# Side-chain changes in a nanobody against a DUF4259 domain-containing protein

An arginine on a target helix, faced by two glutamates of the starting nanobody, marked the modelled site on a DUF4259 domain-containing protein from Actinomycetes. Around it lay two helical stretches rich in charged residues and a proline-rich tail.

Target sequence, possibly one domain of the protein: MGTWDIGPFDNDTAADFSGELDEAPEGEREAVIRRALLSAIDTRDDLDSDIAAEAVAAAALVCAQCPPGEPVTTPYGPDLPVPRLPDDLRELALRALDRVVTEPSELLELWSETDEAGPWRETIARLRTPLLPPPPA

Starting nanobody (VHH): EVQLVESGGGLVQAGGSLRLSCAASGSSSSIFEGGWYRQAPGKQRVVVASIDSDDFTYYSNSVKGRFTISRDNAKNTVYLQMNSLKPEDTAVYYCWLEFSVGNVYWGQGTQVTVSS

Computed backbone of the complex, before any changes:
């Protein structure tokens, strides 16, 4: 997997995921995002780095719809608008991001072998924060 | 039932320090991850800090270098040491704790007021 920076879309797997979203009919884009998140969540053995990278990209799209989450503005993100996502994807994105940073995880292991492990973990934490459920009233 | 109890808030002069505590009761599991958000009047909630199961810490840029998050798993407690406090740190601080992936609980909030 080609990777050029620590951002959620700074790799070939995430860029390909963007292309998949742009090729999907608008009504199916939610399901594409949901599948990416569930694939990481449902992995009980070592989480493959391509599955993890796709899940991080999917979570970034969910996060962008959760104030104060940052919009996805990189040219490697999807070109077409992502429709309003159901609220349950917020919980799935949170679970997926936590799975990505929980051993056994190939993507986590690969980043741990570099001096960018810390900055990458900060990127994941930044995505996670808008996904947390709101405090009770 | 799991309940979180925040403590340590209050009124402090600019430049002062406070230490927030967030202790869980009713949990049979150790803390997996925890952190704080804050919300100033009329503003959106913003992240302050978090700490995960490997003790990796994250801080928002506005508090980095001034605040330190830590935890004590024996007490099921997460702490936020807040130094060099500024009036813009005035907010309600909400802790959250996660005891398993996706299972997040929130505290009721504690007021921090920093006077100039």

Residues are numbered sequentially along each chain, not by an antibody scheme. Every structure described here, and every gain, loss or lack of change, was estimated by computation rather than measured.

In the starting model, binder E33 and E98 formed salt bridges with that arginine, R128, and also lay near target D98. In CDR2, D52 paired with target R121, F56 rested against target G118, R121 and E122, and Y58 met target E122 and A125. Binder V104 and W106 lay along the target's tail. Each step was made on the best design so far, called the baseline, and compared with it. All mutations were in the binder.

## 1. G102->E

G102->E in CDR3 left predicted binding about the same. The glycine had only grazed target E91, R95 and D98, and the glutamate placed its negative charge near target E91. That pairing offered no attraction but carried no evident cost, and the starting design remained the baseline.

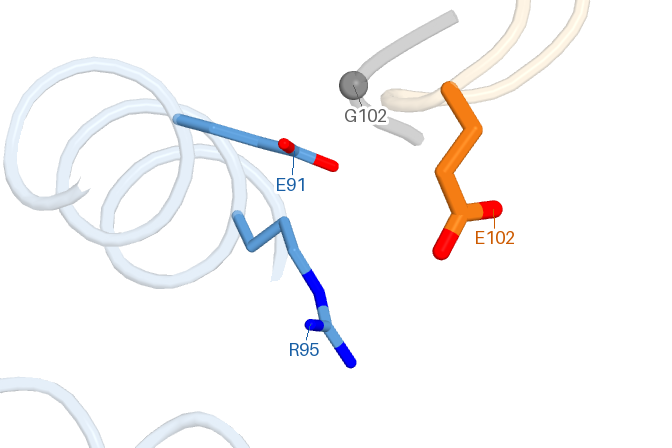
G102->E near target E91 and R95, with the old binder laid onto the new pose, the old side chain in gray, the new one in orange and target residues in blue. Only one of the repeated predictions is pictured each time, with dashes for its possible hydrogen bonds; the discussion ignores those that don't recur across predictions.

## 2. F56->S + V101->P + V104->I

The combination F56->S + V101->P + V104->I gave a poorer predicted binder and was dropped. F56 had covered target G118, R121 and E122, while in CDR3, V101 had met target R95 and D98 and V104 had met L132 and P133. The variant could not be placed reliably on the target, and no single mutation could be blamed.

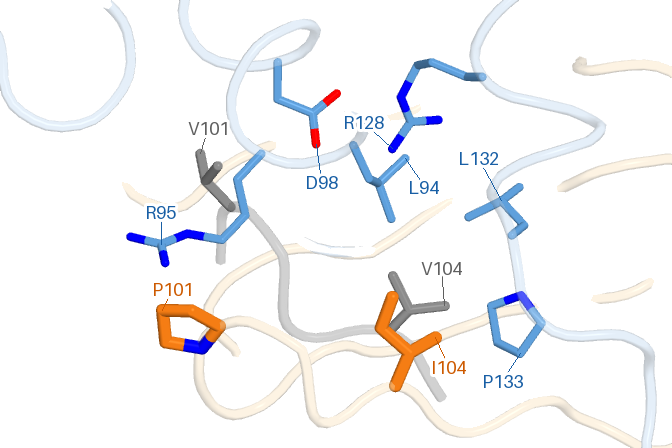
V104->I and V101->P with target L94, R95, D98, R128, L132 and P133.

## 3. E98->N

With E98->N in CDR3, the nanobody was a poorer predicted binder. The glutamate had formed a salt bridge with target R128 while lying close to target D98. The variant had no dependable pose, but losing the attraction to the arginine may have outweighed any relief from repulsion. Binder E98 was retained.

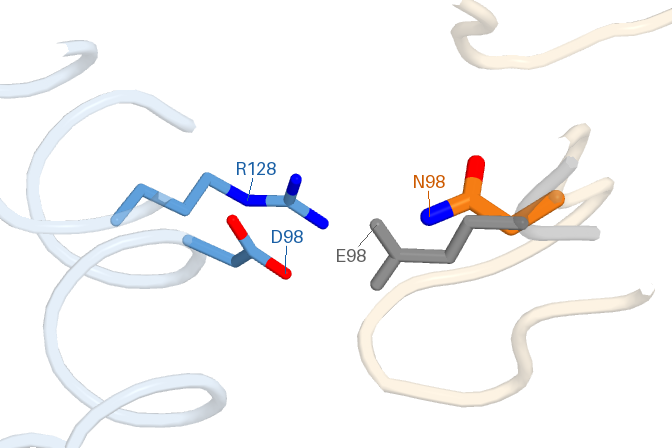
Binder E98->N beside target D98 and R128.

## 4. E33->Y

E33->Y in CDR1 produced a far better predicted binder, which became the baseline. The glutamate had paired with target R128 at the price of sitting near the like charge of target D98. Tyrosine instead packed against R128, and binder E98 also lost its close approach to D98. A plausible reading was that the mutation relieved a crowd of acidic groups while keeping contact with the arginine.

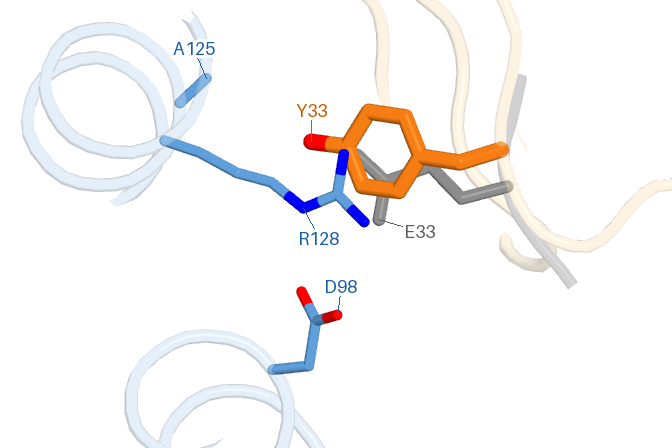
E33->Y with target D98, A125 and R128.

## 5. Y33->Q + F56->Q + V101->G

Together, Y33->Q + F56->Q + V101->G made a far poorer predicted binder. The mutations replaced the side chains lying against target R128, against R121 and E122, and against R95 and D98, respectively. No trustworthy pose emerged, and this step alone could not apportion the loss. The baseline was kept.

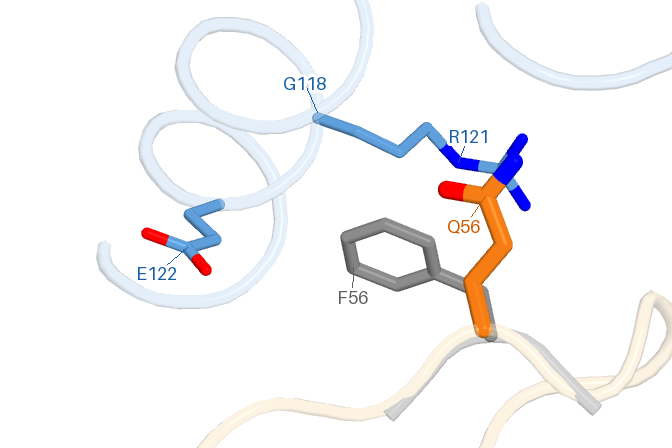
F56->Q near target G118, R121 and E122, with the variant laid onto the earlier design's pose.

## 6. F56->Q

F56->Q on its own also yielded a far poorer predicted binder and was discarded. The phenyl ring had lain against target R121 and E122, whereas the glutamine variant had no well-defined placement. A flexible amide probably could not replace a flat, nonpolar face against the carbon stems of those residues. This mutation was enough to produce a loss like that of step 5.

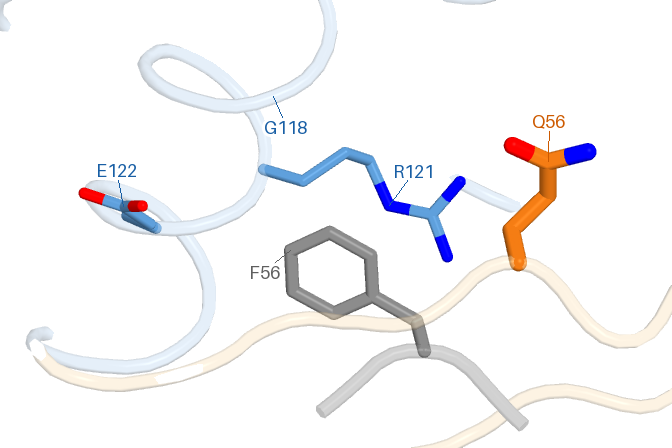
F56->Q beside target G118, R121 and E122.

## 7. V101->I

After V101->I, the design was neither a better nor a poorer predicted binder. Isoleucine met target R95 and D98 just as valine had. Binder Y33 gained packing with target D98, while binder E98 again approached that like charge. The extra methyl group apparently offered no net advantage, and the baseline kept valine.

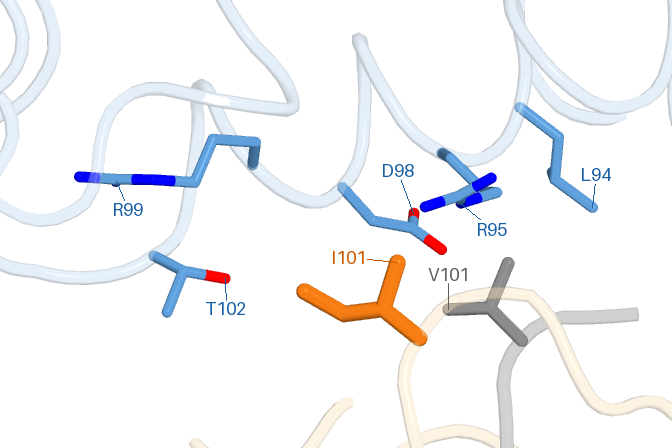
V101->I among target L94, R95, D98, R99 and T102.

## 8. S29->R + D54->S + F56->S

S29->R + D54->S + F56->S resulted in a far poorer predicted binder, which was set aside. In the baseline, S29 of CDR1 had made no consistent contact, D54 of CDR2 had only brushed target R121, and F56 had packed against R121 and E122. Loss of the ring was the likeliest cause, although it was not isolated here and the variant's pose was uncertain.

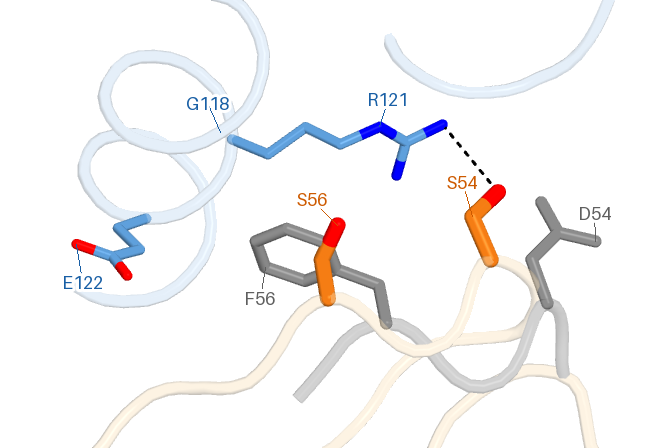
F56->S and D54->S with target G118, R121 and E122.

## 9. F56->D

The F56->D variant was a far poorer predicted binder and was not kept. An aspartate might in principle have paired with target R121, but no reliable pose replaced the ring's packing against R121 and E122. The short acid presumably supplied too little nonpolar surface and may also have been repelled by E122.

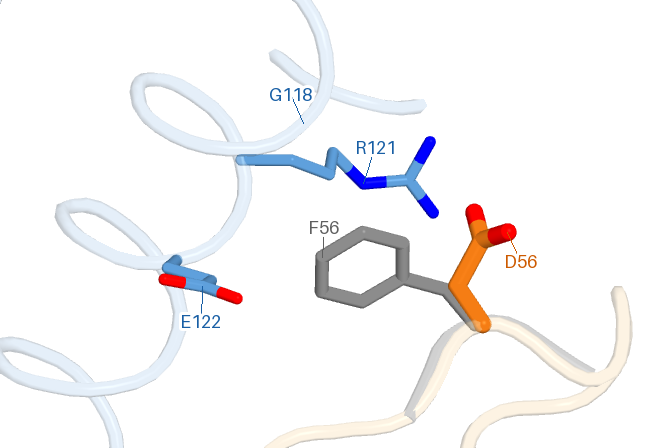
F56->D near target G118, R121 and E122, with the variant superimposed on the earlier design's pose.

## 10. F32->H + V101->I + G102->W

F32->H + V101->I + G102->W gave a better predicted binder, and all three mutations entered the baseline. In CDR1, H32 formed a hydrogen bond with target D98, where phenylalanine had offered only packing. I101 stayed against target R95 and D98. W102 spread over target R90, E91, L94, L132 and P133, whereas glycine had scarcely reached L94. Either the polar partner for D98 or the broader packing could have helped, and this step did not separate them.

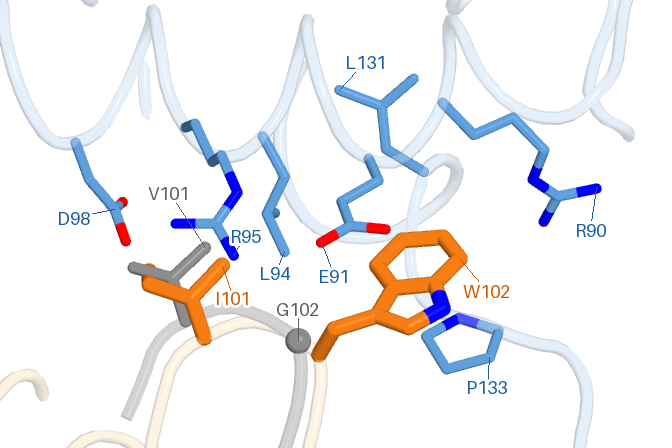
G102->W and V101->I with target R90, E91, L94, R95, D98, L131 and P133.

## 11. W102->G

The reversion W102->G gave a comparable predicted binder. The broad tryptophan contact shrank to glancing contacts with target L94, R128 and P133, while binder Y33 gained a hydrogen bond to target D98. The indole thus seemed dispensable, which pointed to H32, alone or with I101, as the more likely source of the previous gain. The baseline kept W102.

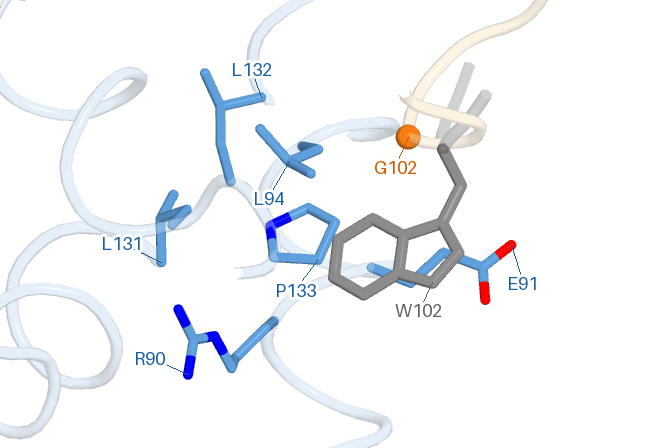
W102->G with target R90, E91, L94, L131, L132 and P133.

## 12. Y33->N

Y33->N made little difference to predicted binding and was not adopted. Asparagine only skimmed target R128, against which tyrosine had packed, and binder W106 gained a hydrogen bond to the backbone of target P133. Because a small neutral residue served about as well as the ring, the benefit in step 4 probably came mainly from removing a negative charge.

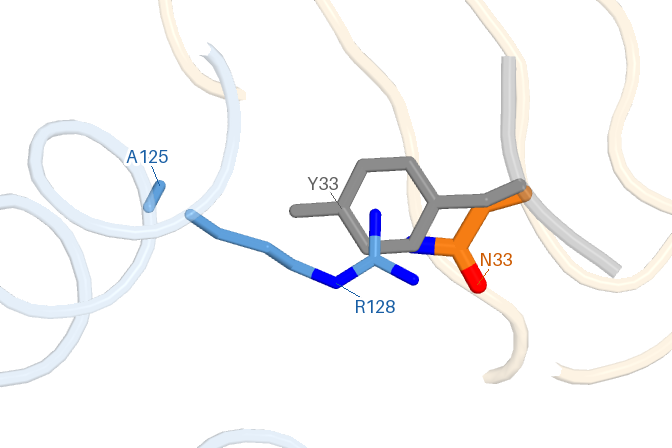
Y33->N beside target A125 and R128.

## 13. D54->N + F56->L + W102->L

Combining D54->N + F56->L + W102->L led to a far poorer predicted binder, so the baseline stood. N54 lost the aspartate's faint contact with target R121, L56 kept R121 but lost E122, and L102 packed only against E91. Binder Y37 gained contact with target P135, and binder W96 lost target T129. Since removing W102 had been tolerated, suspicion fell on L56, though its effect was not isolated.

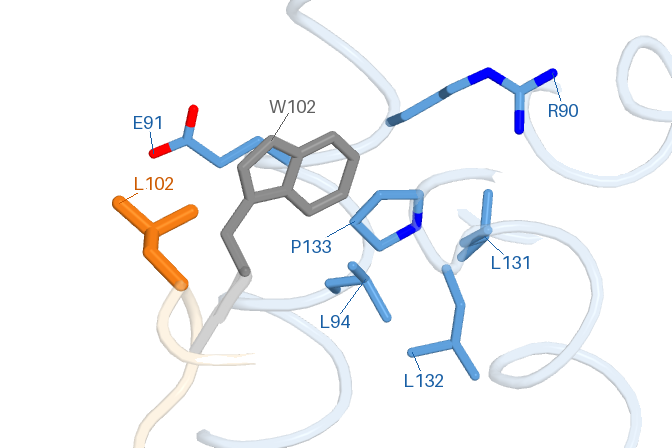
W102->L with target R90, E91, L94, L131, L132 and P133.

## 14. E98->D

E98->D left the nanobody a similar predicted binder. The shorter acid lost the salt bridge to target R128 and only brushed L132. Meanwhile, binder D52 gained a salt bridge with R128, Y33 a hydrogen bond to target D98, and I101 a backbone hydrogen bond to target R95. These contacts may have compensated. Unlike the asparagine tried on an earlier baseline, aspartate also preserved the negative charge. The glutamate stayed.

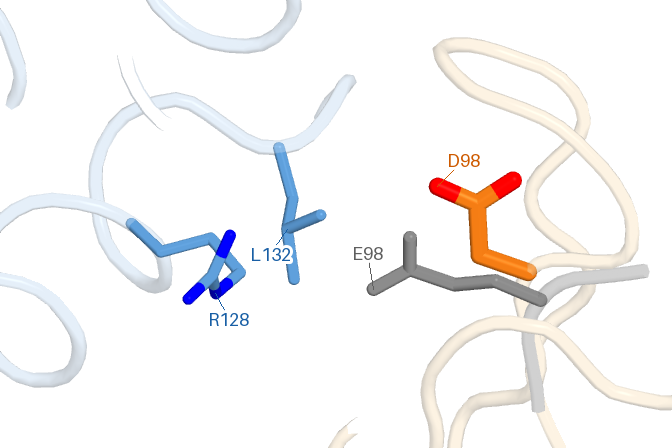
Binder E98->D near target R128 and L132.

## 15. H32->Y + I101->P + W102->G

With H32->Y + I101->P + W102->G, predicted binding was about unchanged, and the baseline was retained. Y32 preserved the hydrogen bond to target D98 and added packing against it. P101 only grazed target L94 and D98, and G102 gave up the tryptophan's broad contact. Tolerance of both losses suggested that this part of CDR3 contributed little, although Y32 may have offset a cost.

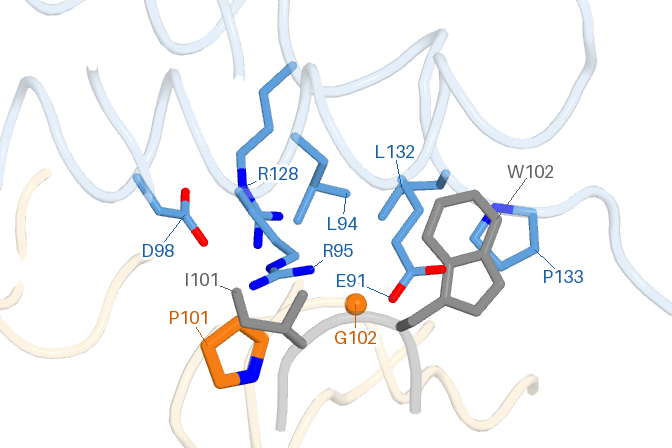
W102->G and I101->P with target E91, L94, R95, D98, R128, L132 and P133.

## 16. F56->Y

F56->Y made the design a poorer predicted binder and was rejected. Tyrosine still lay against target R121 but no longer against E122. The decline was smaller than with glutamine or aspartate, consistent with an aromatic ring retaining part of the fit while the added hydroxyl disturbed its seating.

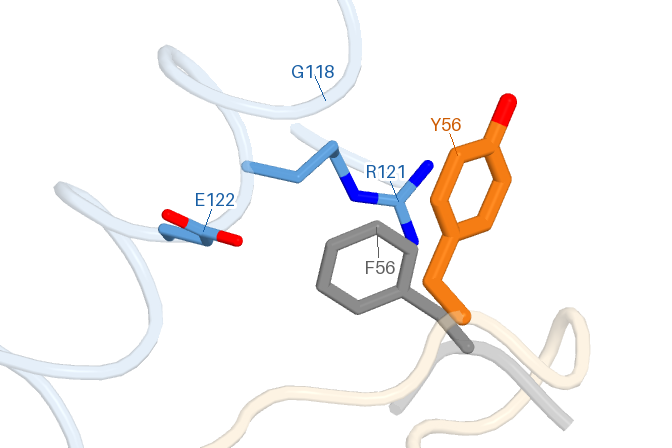
F56->Y beside target G118, R121 and E122.

## 17. D52->E

D52->E in CDR2 produced a roughly equivalent predicted binder. The longer acid maintained the salt bridge with target R121, and binder Y33 gained both packing and a hydrogen bond with target D98. The charge pair apparently tolerated either length, and D52 remained in the baseline.

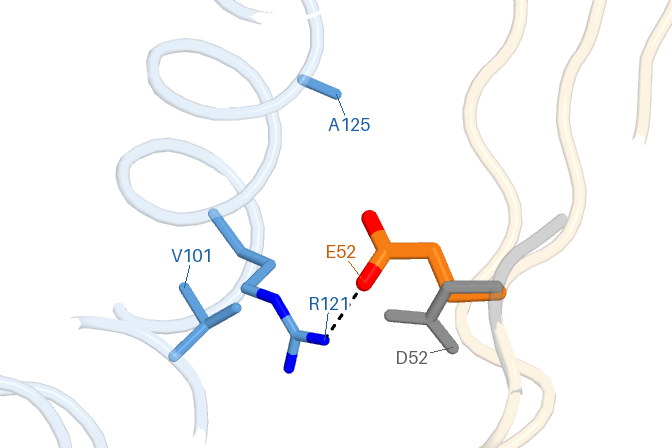
D52->E with target V101, R121 and A125.

## 18. F56->E

F56->E gave a far poorer predicted binder and was not carried forward. Glutamate packed against target R121 without forming a salt bridge, and the contact with target E122 was lost. As with aspartate, an acid next to E122 seemed a poor substitute for a nonpolar ring.

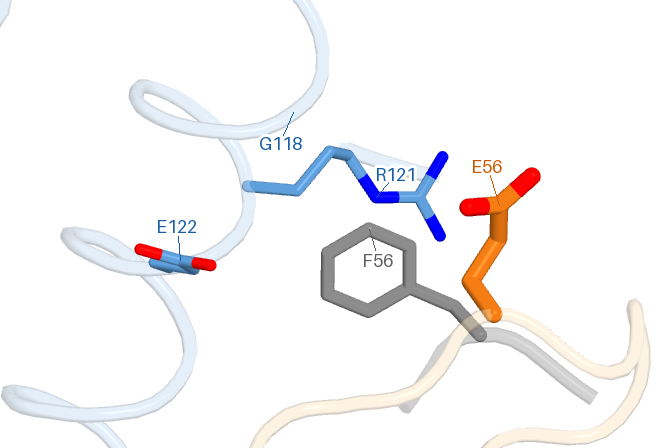
F56->E beside target G118, R121 and E122.

## The resulting design

The best design overall was that of step 10, which differed from the start by F32->H + E33->Y + V101->I + G102->W. It was a far better predicted binder than the starting nanobody, and its interface was modelled with moderate confidence.

Final sequence: EVQLVESGGGLVQAGGSLRLSCAASGSSSSIHYGGWYRQAPGKQRVVVASIDSDDFTYYSNSVKGRFTISRDNAKNTVYLQMNSLKPEDTAVYYCWLEFSIWNVYWGQGTQVTVSS

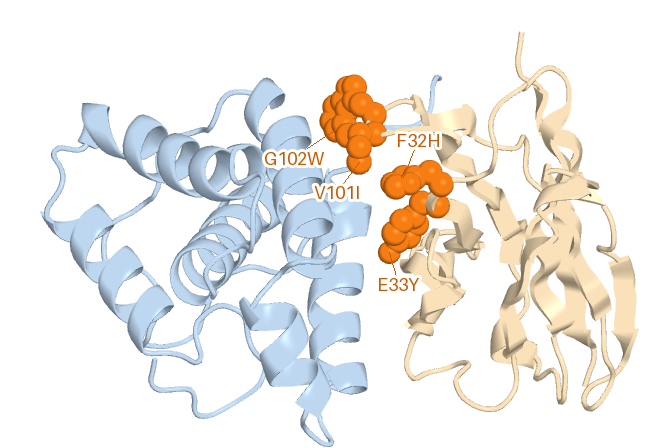
The whole final complex, with the target in pale blue, the binder in pale orange and the side chains that differ from the start as orange spheres.

## What the predictions favored against this target

The clearest preference was for phenylalanine at binder position 56, lying against target R121 and E122. Every variant that replaced it was a poorer predicted binder, even the one with tyrosine. Although those target residues were charged, they appeared to serve here as a packing surface.

Around target R128 and D98, the predictions favored a neutral residue at binder position 33, either tyrosine or asparagine, and an acid at binder position 98. A hydrogen-bond donor for target D98 at position 32, histidine or tyrosine, appeared useful, though it was never tested alone. At position 52, either acid paired with target R121.

Binder positions 101 and 102 were permissive, and a larger contact there did not by itself improve predicted binding. Binder Y58 and K64 near target E122, and W96, V104 and W106 along the target's tail, also formed part of the modelled interface, but none was varied on its own. The predictions argued against restoring the acid at position 33, neutralizing binder position 98 with asparagine and, above all, exchanging the ring at position 56 for a polar or acidic side chain.